Researcher: What stands out at this site is a glutamate on a helix rich in leucine, a lone acid beside greasy neighbours. The target is a DUF3368 domain-containing protein from Euryarchaeota, and the binder is a 67-residue minibinder. Here are the two chains.

Target sequence: MIVVSNTSPLIVLSNIGEFEILHRLFNKIIIPEGVAEEFGDSVPEWIEIRGVKNRILVDLLREKLHRGEAETIALAIELDADLVIIDDKAARNTAQSLGLRVTGTVGLILLAKRRGYYDEIKPVIEKLIKKGFRLSKEIIENILREAGEL

Starting binder: QSLFSPENGSDDYLEDPEVKAIVAGFRKHALDVVKAGNDVSDETRADIRETFDAYMAMFDAAKARAQ

Folding the sequences together gives this model.
């Protein structure tokens, strides 16, 4: 399984102390060089850093998206990735339009619940909100209902 | 298994044949550029520029409609 991640999921999961779910879910993930730079901290050995070979698509996408987002999308296409992890709405829509399968930080937490890595995700969602991740009340209710915790 | 995406809106606009054609054109040229590697012609560069601009214009129009 080839999984490519943008910067926001790494930062958000690190800030709430839940970074390890990426390892447990996927065993290995790939990040582009732009994401590694934006993250600004060393990564564990189970995260592979890769350069994007073809810069034309990256340069085009950077007119509207951040470097990490543009490189994540371009790298995912190069690798024929099974999944990309992106939180920004415009970047998610672009990745989906290009035929990539996309999830975000919340999607990862729900998947981790389904895999039995969490007994309850409500406390994890509360940490996201405390750290500034914006979720409407309706979205929070849908997340908890999907997890069977509402 | 489908992954949850809480900020996804309606995708009714994706059923429009004109929208489908714009998205397909952008996707095609993005794949061509990536697969060509170092052999991307000036024509191919112009083609992806055109389809990207059409895609972004469509996206901006959809955003305005959601007001």
């Amino acid at each position: 399984m080839i999984v490519v991640s943008n910067t926001s999921p790494l930062i958000v999961l690190s800030n709430i102390g839940e970074f390890e779910i990426l390892h447990r879910l996927f065993n290995k993930i790939i990040i582009p060089e732009g994401v590694a730079e934006e993250f600004g901290d060393s990564v564990p050995e189970w995260i592979e850093i890769r350069g994007v070979k073809n810069r034309i698509l990256v340069d085009l996408l950077r007119e509207k998206l951040h470097r990490g987002e543009a490189e994540t999308i371009a790298l995912a296409i190069e690798l024929d990735a099974d999944l990309v992890i992106i939180d920004d709405k415009a970047a998610r829509n672009t990745a989906q339009s290009l035929g990539l399968r996309v999830t975000g930080t919340v999607g990862l937490i729900l998947l981790a619940k389904r895999r039995g890595y969490y007994d309850e995700i409500k406390p994890v969602i509360e940490k996201l909100i405390k750290k500034g991740f914006r979720l409407s009340k309706e979205i929070i209710e849908n997340i908890l209902r999907e997890a069977g915790e509402l | 298994q489908s992954l949850f995406s809480p900020e996804n809106g309606s995708d009714d606009y994706l059923e429009d044949p004109e929208v489908k054609a714009i998205v397909a054109g952008f996707r095609k040229h993005a794949l061509d550029v990536v697969k060509a590697g170092n052999d991307v012609s000036d024509e191919t560069r112009a083609d992806i520029r055109e389809t990207f601009d059409a895609y972004m214009a469509m996206f901006d129009a959809a955003k305005a409609r959601a007001q």

Which residue is that glutamate, and what faces it?

Modeller: It is the target's Glu63, near the target's Leu57, Leu60 and Leu61. In the starting model, Arg49 on the binder's helix 2 forms a salt bridge with it, while the binder's Phe52 lies against Leu60. Elsewhere, the binder's N-terminal loop runs past the target's Arg92 and Arg101, and its helix 1 covers the target's Ser97 and Leu98. All of this, structures and binding outcomes alike, is what a prediction model leads us to expect, and real binding may differ.

Researcher: The starting design is the first reference, then. Does Glu50→Arg, on helix 2, impair binding to the target?

Modeller: No, it is predicted to improve binding, so this mutant becomes the reference. The contacts don't explain why. Neither Glu50 nor Arg50 holds a steady contact with the target, and the one recorded change is a loss: the backbone of the binder's Gly37 no longer hydrogen-bonds to the target's Asn54.

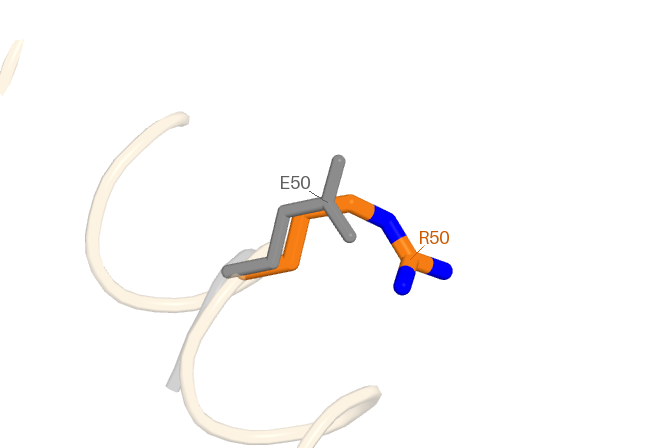
Close-up of Glu50→Arg, with the old side chain in gray and the new one in orange; no target residue, which would be blue, is close enough to be drawn. Throughout, dashed lines are the polar contacts of just the one model drawn; a bond that most other predictions lack is treated as absent in the text.

Researcher: Next is Tyr55→Phe, also on helix 2. Might that mutant be expected to bind the target more poorly?

Modeller: Yes, much poorer binding is expected, and the reference stays. Tyr55 rests against the target's Thr94 and Ser97 and hydrogen-bonds to Ser97. Phe55 keeps both neighbours and adds the target's Leu98, but it has no hydroxyl, so its hydrogen bond goes. That loss probably matters in such a polar spot, even though the binder's Tyr13 now bonds to Ser97 instead.

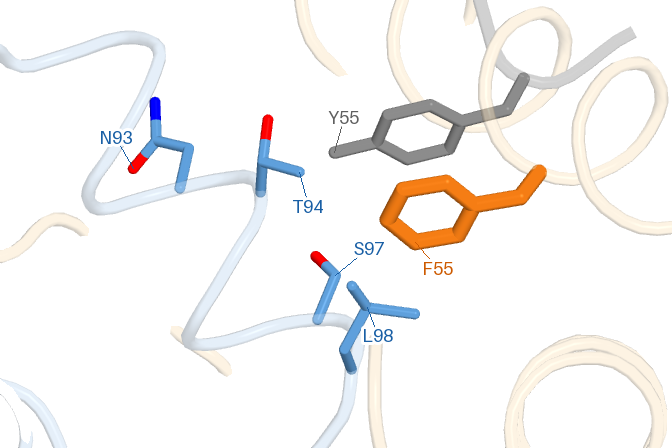
Close-up of Tyr55→Phe beside the target's Asn93, Thr94, Ser97 and Leu98.

Researcher: Ser5→Ala, in the N-terminal loop: is it a stronger or weaker binder than the reference?

Modeller: Neither; it is predicted to be about on par, so the reference stays. In this reference Ser5 only touches the target's Thr103, without a hydrogen bond, and Ala5 has just a marginal contact with the target's Arg92. The swap probably costs little because the serine's hydroxyl isn't being used here. A few neighbouring loop contacts also fade, including the one between the binder's Leu3 and the target's Leu83.

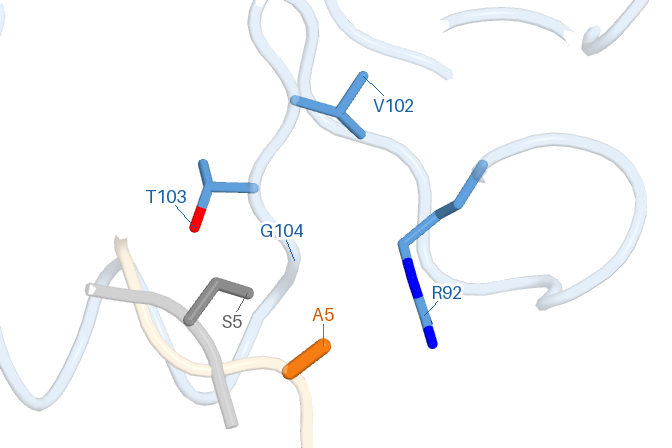
Close-up of Ser5→Ala beside the target's Arg92, Val102, Thr103 and Gly104.

Researcher: How does binding shift, if at all, with Arg27→Ile on helix 1?

Modeller: It shifts sharply downward in the prediction, and the reference is kept. Arg27 lies along the target's Leu98 and Gly99. With Ile27 the model can't place the binder reliably, so there are no new contacts to read. Isoleucine is shorter and uncharged, which may leave it unable to do the arginine's job.

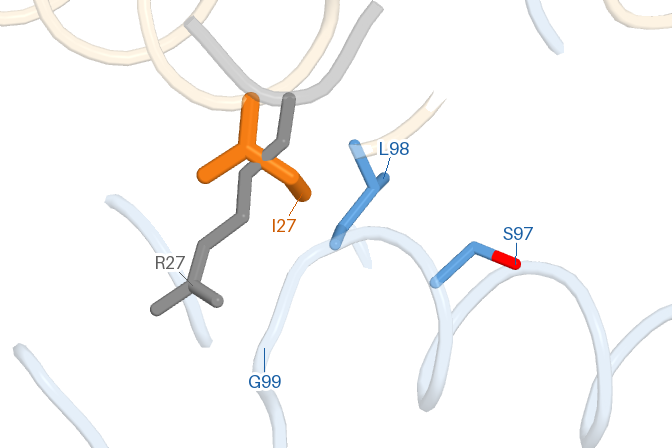
Close-up of Arg27→Ile beside the target's Ser97, Leu98 and Gly99, with the mutant laid onto the earlier design's pose.

Researcher: Here is a claim: Asp11→Glu, in the loop before helix 1, binds better than the reference. Agree or disagree?

Modeller: Disagree; predicted binding is about equal, and the reference stands. Neither Asp11 nor Glu11 keeps a steady contact with the target, and both carry the same negative charge, so a small effect is unsurprising. The loop's Leu3 and Pro6 do lose some contacts, with no visible penalty.

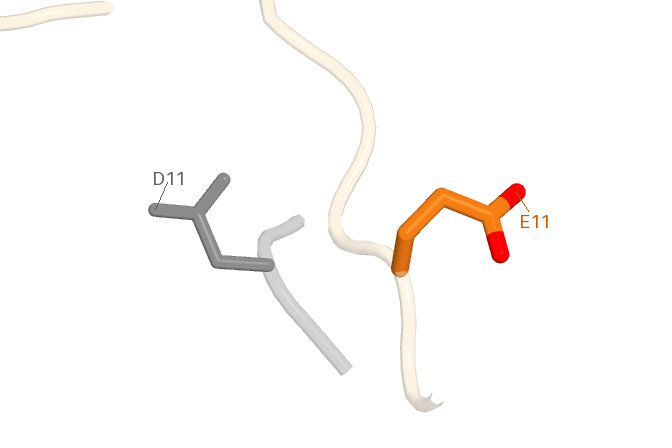
Close-up of Asp11→Glu, with the old binder laid onto the new pose; no target residue is close enough to be drawn.

Researcher: Does Leu3→Arg, near the start of the loop, impair binding?

Modeller: No; binding is predicted to be left intact, with no change of reference. That is odd on paper. Leu3 sits against the target's Leu83, Arg101 and Leu111, whereas Arg3 has only a glancing contact with the target's Glu146, and the whole pose moves. The contacts don't explain the result, though the leucine's grip may never have counted for much.

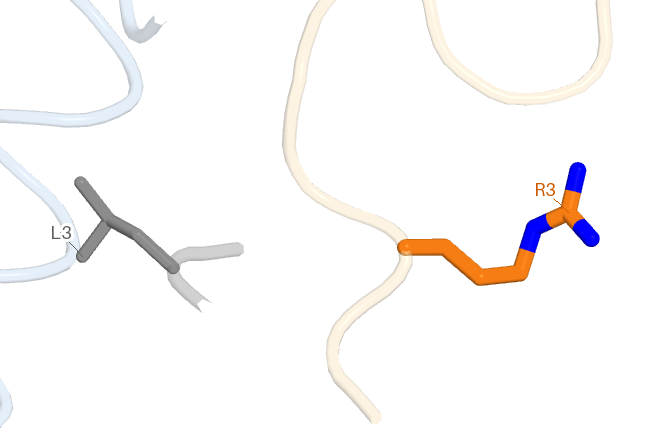
Close-up of Leu3→Arg, with the old binder laid onto the new pose; no target residue is close enough to be drawn.

Researcher: Glu7→Gln takes a charge out of the same loop. Might this mutant bind more poorly?

Modeller: No; binding should be similar, so the reference stays. Glu7 looks busy: it has a salt bridge with the target's Arg92 and a side-chain hydrogen bond to the backbone of the target's Val106. Gln7 holds nothing steadily. But Glu7 also sits near the target's Asp87, another negative charge, and that repulsion may cancel much of what the salt bridge earns.

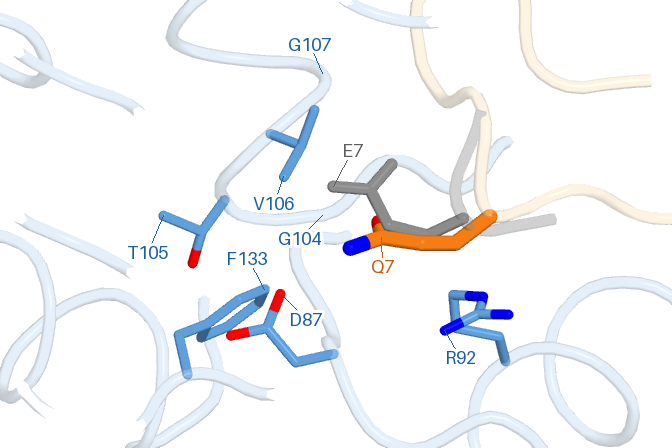
Close-up of Glu7→Gln beside target residues including Asp87, Arg92, Thr105 and Val106.

Researcher: And Glu7→Phe, which puts a large apolar ring there? Stronger or weaker than the reference?

Modeller: Neither; the prediction puts it about level, and the reference is unchanged. Phe7 also loses the contacts with Arg92 and Val106 and finds no steady replacement. This fits the glutamine result: the acid's attraction and repulsion may roughly balance, so removing it costs little.

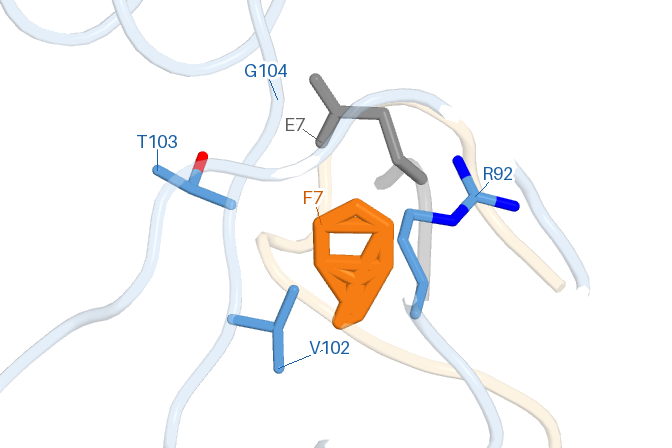
Close-up of Glu7→Phe beside the target's Arg92, Val102, Thr103 and Gly104, with the old binder laid onto the new pose.

Researcher: Back to the target's Glu63. How does binding shift with Arg49→Gln on helix 2?

Modeller: It is predicted to shift a long way down, so the reference stays. Arg49 forms a salt bridge with Glu63. Gln49 still hydrogen-bonds to Glu63 and touches the target's Leu60, but it is neutral. A hydrogen bond without the positive charge is probably a poor substitute beside an acid.

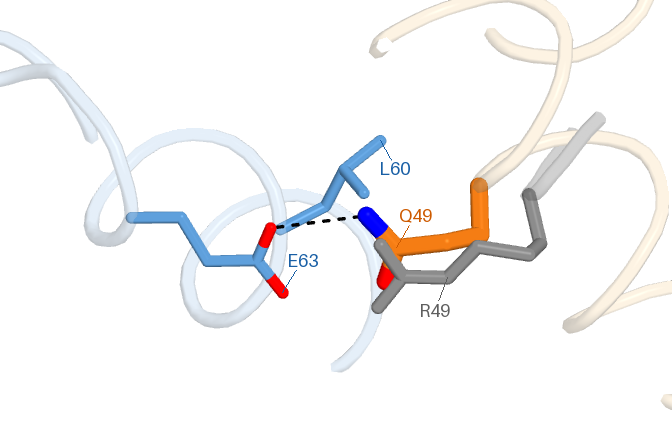
Close-up of Arg49→Gln beside the target's Leu60 and Glu63.

Researcher: Another claim: Val34→Tyr, on helix 1, is a better binder than the reference. Agree?

Modeller: Disagree; it is expected to be about equal, and the reference holds. Val34 touches the target's Ile77 and Glu78, while Tyr34 turns up against the target's Lys53 and Asn54 in a shifted pose. The binder's Asp11 gains a salt bridge with the target's Arg101, but Leu3, Val23 and Arg27 each lose a contact. Gains and losses may simply offset.

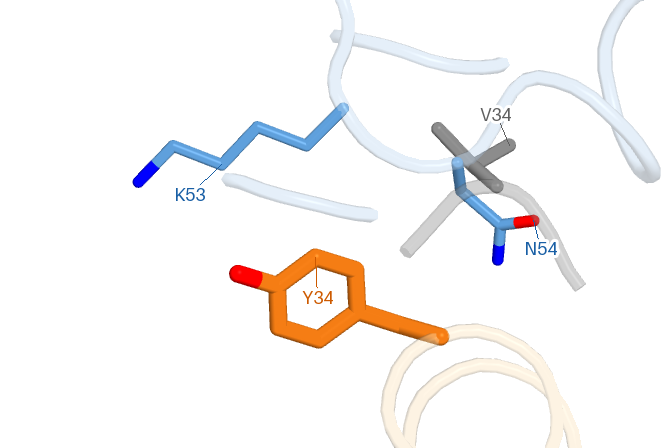
Close-up of Val34→Tyr beside the target's Lys53 and Asn54, with the old binder laid onto the new pose.

Researcher: If charge is what Glu63 needs, Arg49→Lys keeps it. Does that swap impair binding?

Modeller: Yes, binding is predicted to be badly impaired, and the reference stays. Lys49 keeps the salt bridge with Glu63, so charge alone doesn't seem to be enough. Arginine's larger head group can form more hydrogen bonds than lysine's, which may be the difference. The binder's Ala30 also loses its contact with the target's Leu57.

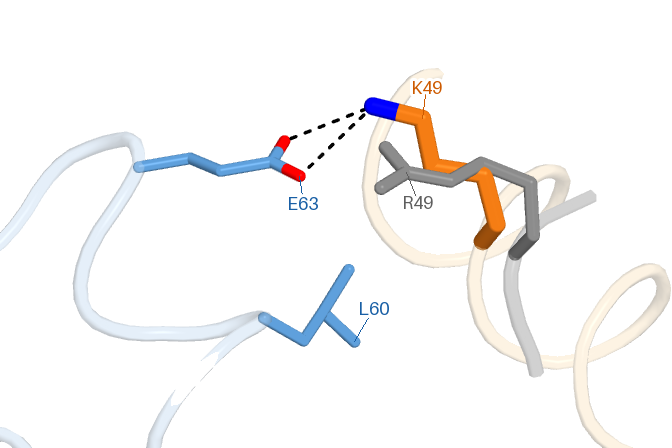
Close-up of Arg49→Lys beside the target's Leu60 and Glu63.

Researcher: One turn along helix 2 is Phe52→Lys. Might it bind more poorly?

Modeller: Yes, much poorer binding is expected, so the reference is kept. Phe52 lies against the target's Leu60 and Lys64. With Lys52 the model settles on no trustworthy placement. A charged side chain is a poor match for leucine, and the target's Lys64 would probably repel it.

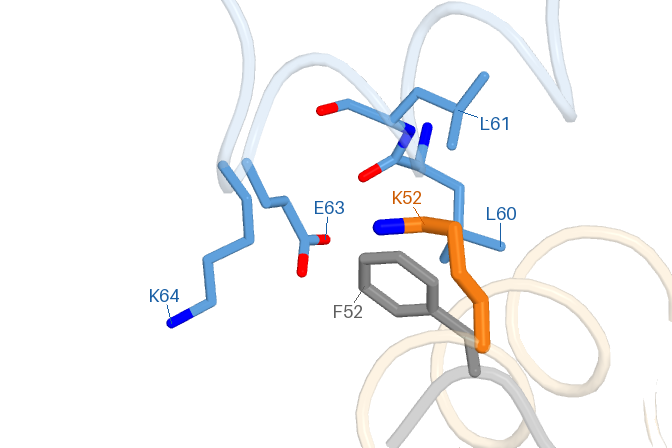
Close-up of Phe52→Lys beside the target's Leu60, Leu61, Glu63 and Lys64, with the mutant laid onto the earlier design's pose.

Researcher: Val33→Tyr, on helix 1: stronger or weaker than the reference?

Modeller: Stronger, by a large predicted margin, and this mutant becomes the reference. The backbone hydrogen bond from residue 33 to the target's Asn54 survives. Val33 touches the target's Ile56, whereas Tyr33 reaches Leu57 and Leu60, probably because its ring is larger. Contacts also change elsewhere: Ser5 now hydrogen-bonds to the backbone of the target's Gly104, and Asp11 and Tyr13 to the target's Gln96, while Ala30, Val34 and Ile48 each lose a contact.

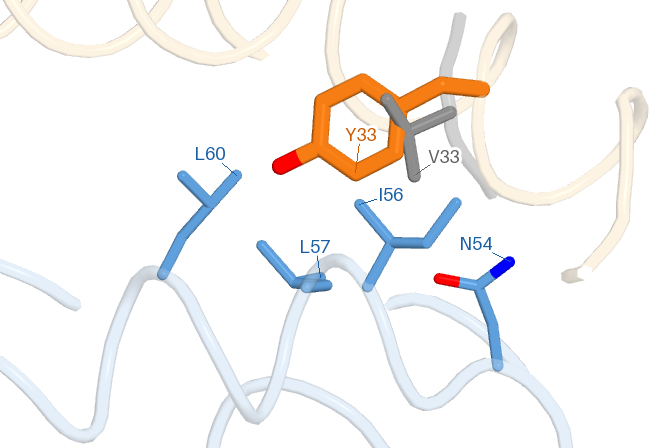
Close-up of Val33→Tyr beside the target's Asn54, Ile56, Leu57 and Leu60.

Researcher: Against that new reference, how does binding shift with Phe26→His on helix 1?

Modeller: Sharply downward, by the prediction, so the reference stays. Phe26 covers the target's Ser97 and Leu98; His26 holds no steady contact. Histidine is smaller and more polar, so it probably suits Leu98 less well. The binder's Arg27 also loses its salt bridge with the target's Asp80.

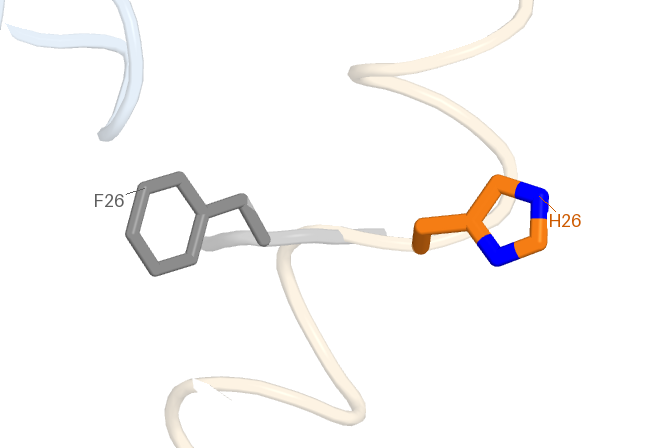
Close-up of Phe26→His, with the old binder laid onto the new pose; no target residue is close enough to be drawn.

Researcher: Claim: Ser5→Gly binds better than the reference. Agree or disagree?

Modeller: Disagree; it is predicted to bind far worse, and the reference is kept. Ser5 now hydrogen-bonds to the target's Thr103 and to the backbone of Gly104. Gly5 has no side chain to do either, and the pose shifts. Alanine was tolerated here, but in the earlier reference, where Ser5 had no such bonds to lose.

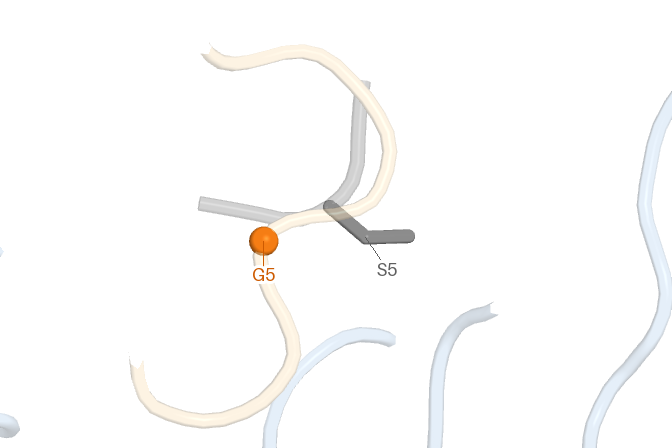
Close-up of Ser5→Gly, with the old binder laid onto the new pose; no target residue is close enough to be drawn.

Researcher: Does Asn8→Asp, in the same loop, impair binding?

Modeller: No; binding is predicted to be left intact, with no gain either, so the reference stays. Asn8 rests against the target's Arg92, and Asp8 adds a salt bridge with it. The benefit may be offset elsewhere, since Ser5 trades its bond to Thr103 for one to Arg92 and Asp11 lets go of Gln96.

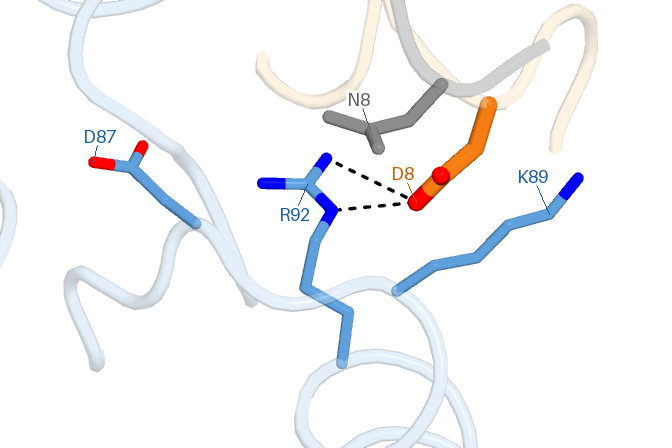
Close-up of Asn8→Asp beside the target's Asp87, Lys89 and Arg92.

Researcher: Which design is the overall best?

Modeller: The reference carrying Glu50→Arg and Val33→Tyr, predicted to bind far better than the starting design.

Final binder: QSLFSPENGSDDYLEDPEVKAIVAGFRKHALDYVKAGNDVSDETRADIRRTFDAYMAMFDAAKARAQ

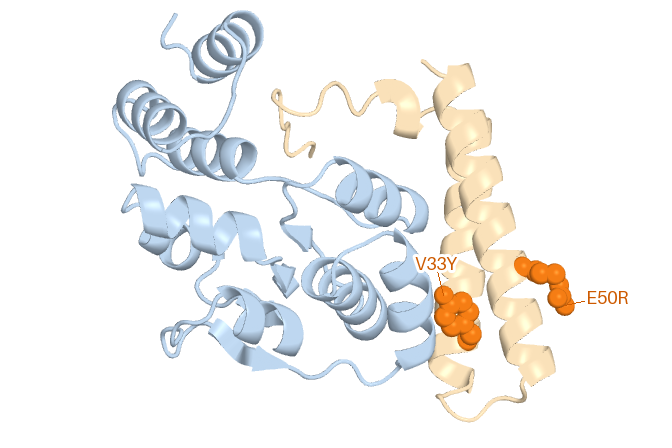
The whole final complex, with the target in pale blue, the binder in pale orange, and the side chains that differ from the start as orange spheres.

Researcher: So what does this target want from a binder?

Modeller: The predictions favor large, apolar-faced side chains over the target's leucines: Tyr33 against Leu57 and Leu60, Phe52 against Leu60 and Leu61, and Phe26 against Leu98. Lysine at 52 and histidine at 26 both look costly. Glu63 wants arginine at binder position 49, since neither glutamine nor lysine replaces it. Tyr55 should keep its hydroxyl near Ser97, and Arg27 should not become isoleucine.

Researcher: And the N-terminal loop?

Modeller: It is more forgiving. Positions 3, 7, 8 and 11 accept the swaps tried, and extra negative charge near Arg92 earns nothing visible, perhaps because Asp87 is close by. Position 5 needs more care: keep the serine where it bonds to Thr103 and Gly104, and avoid glycine. On helix 1, position 34 tolerates tyrosine without gaining from it. Arg50 is favored too, but with no contact to explain it, that is a result to note rather than a rule to copy.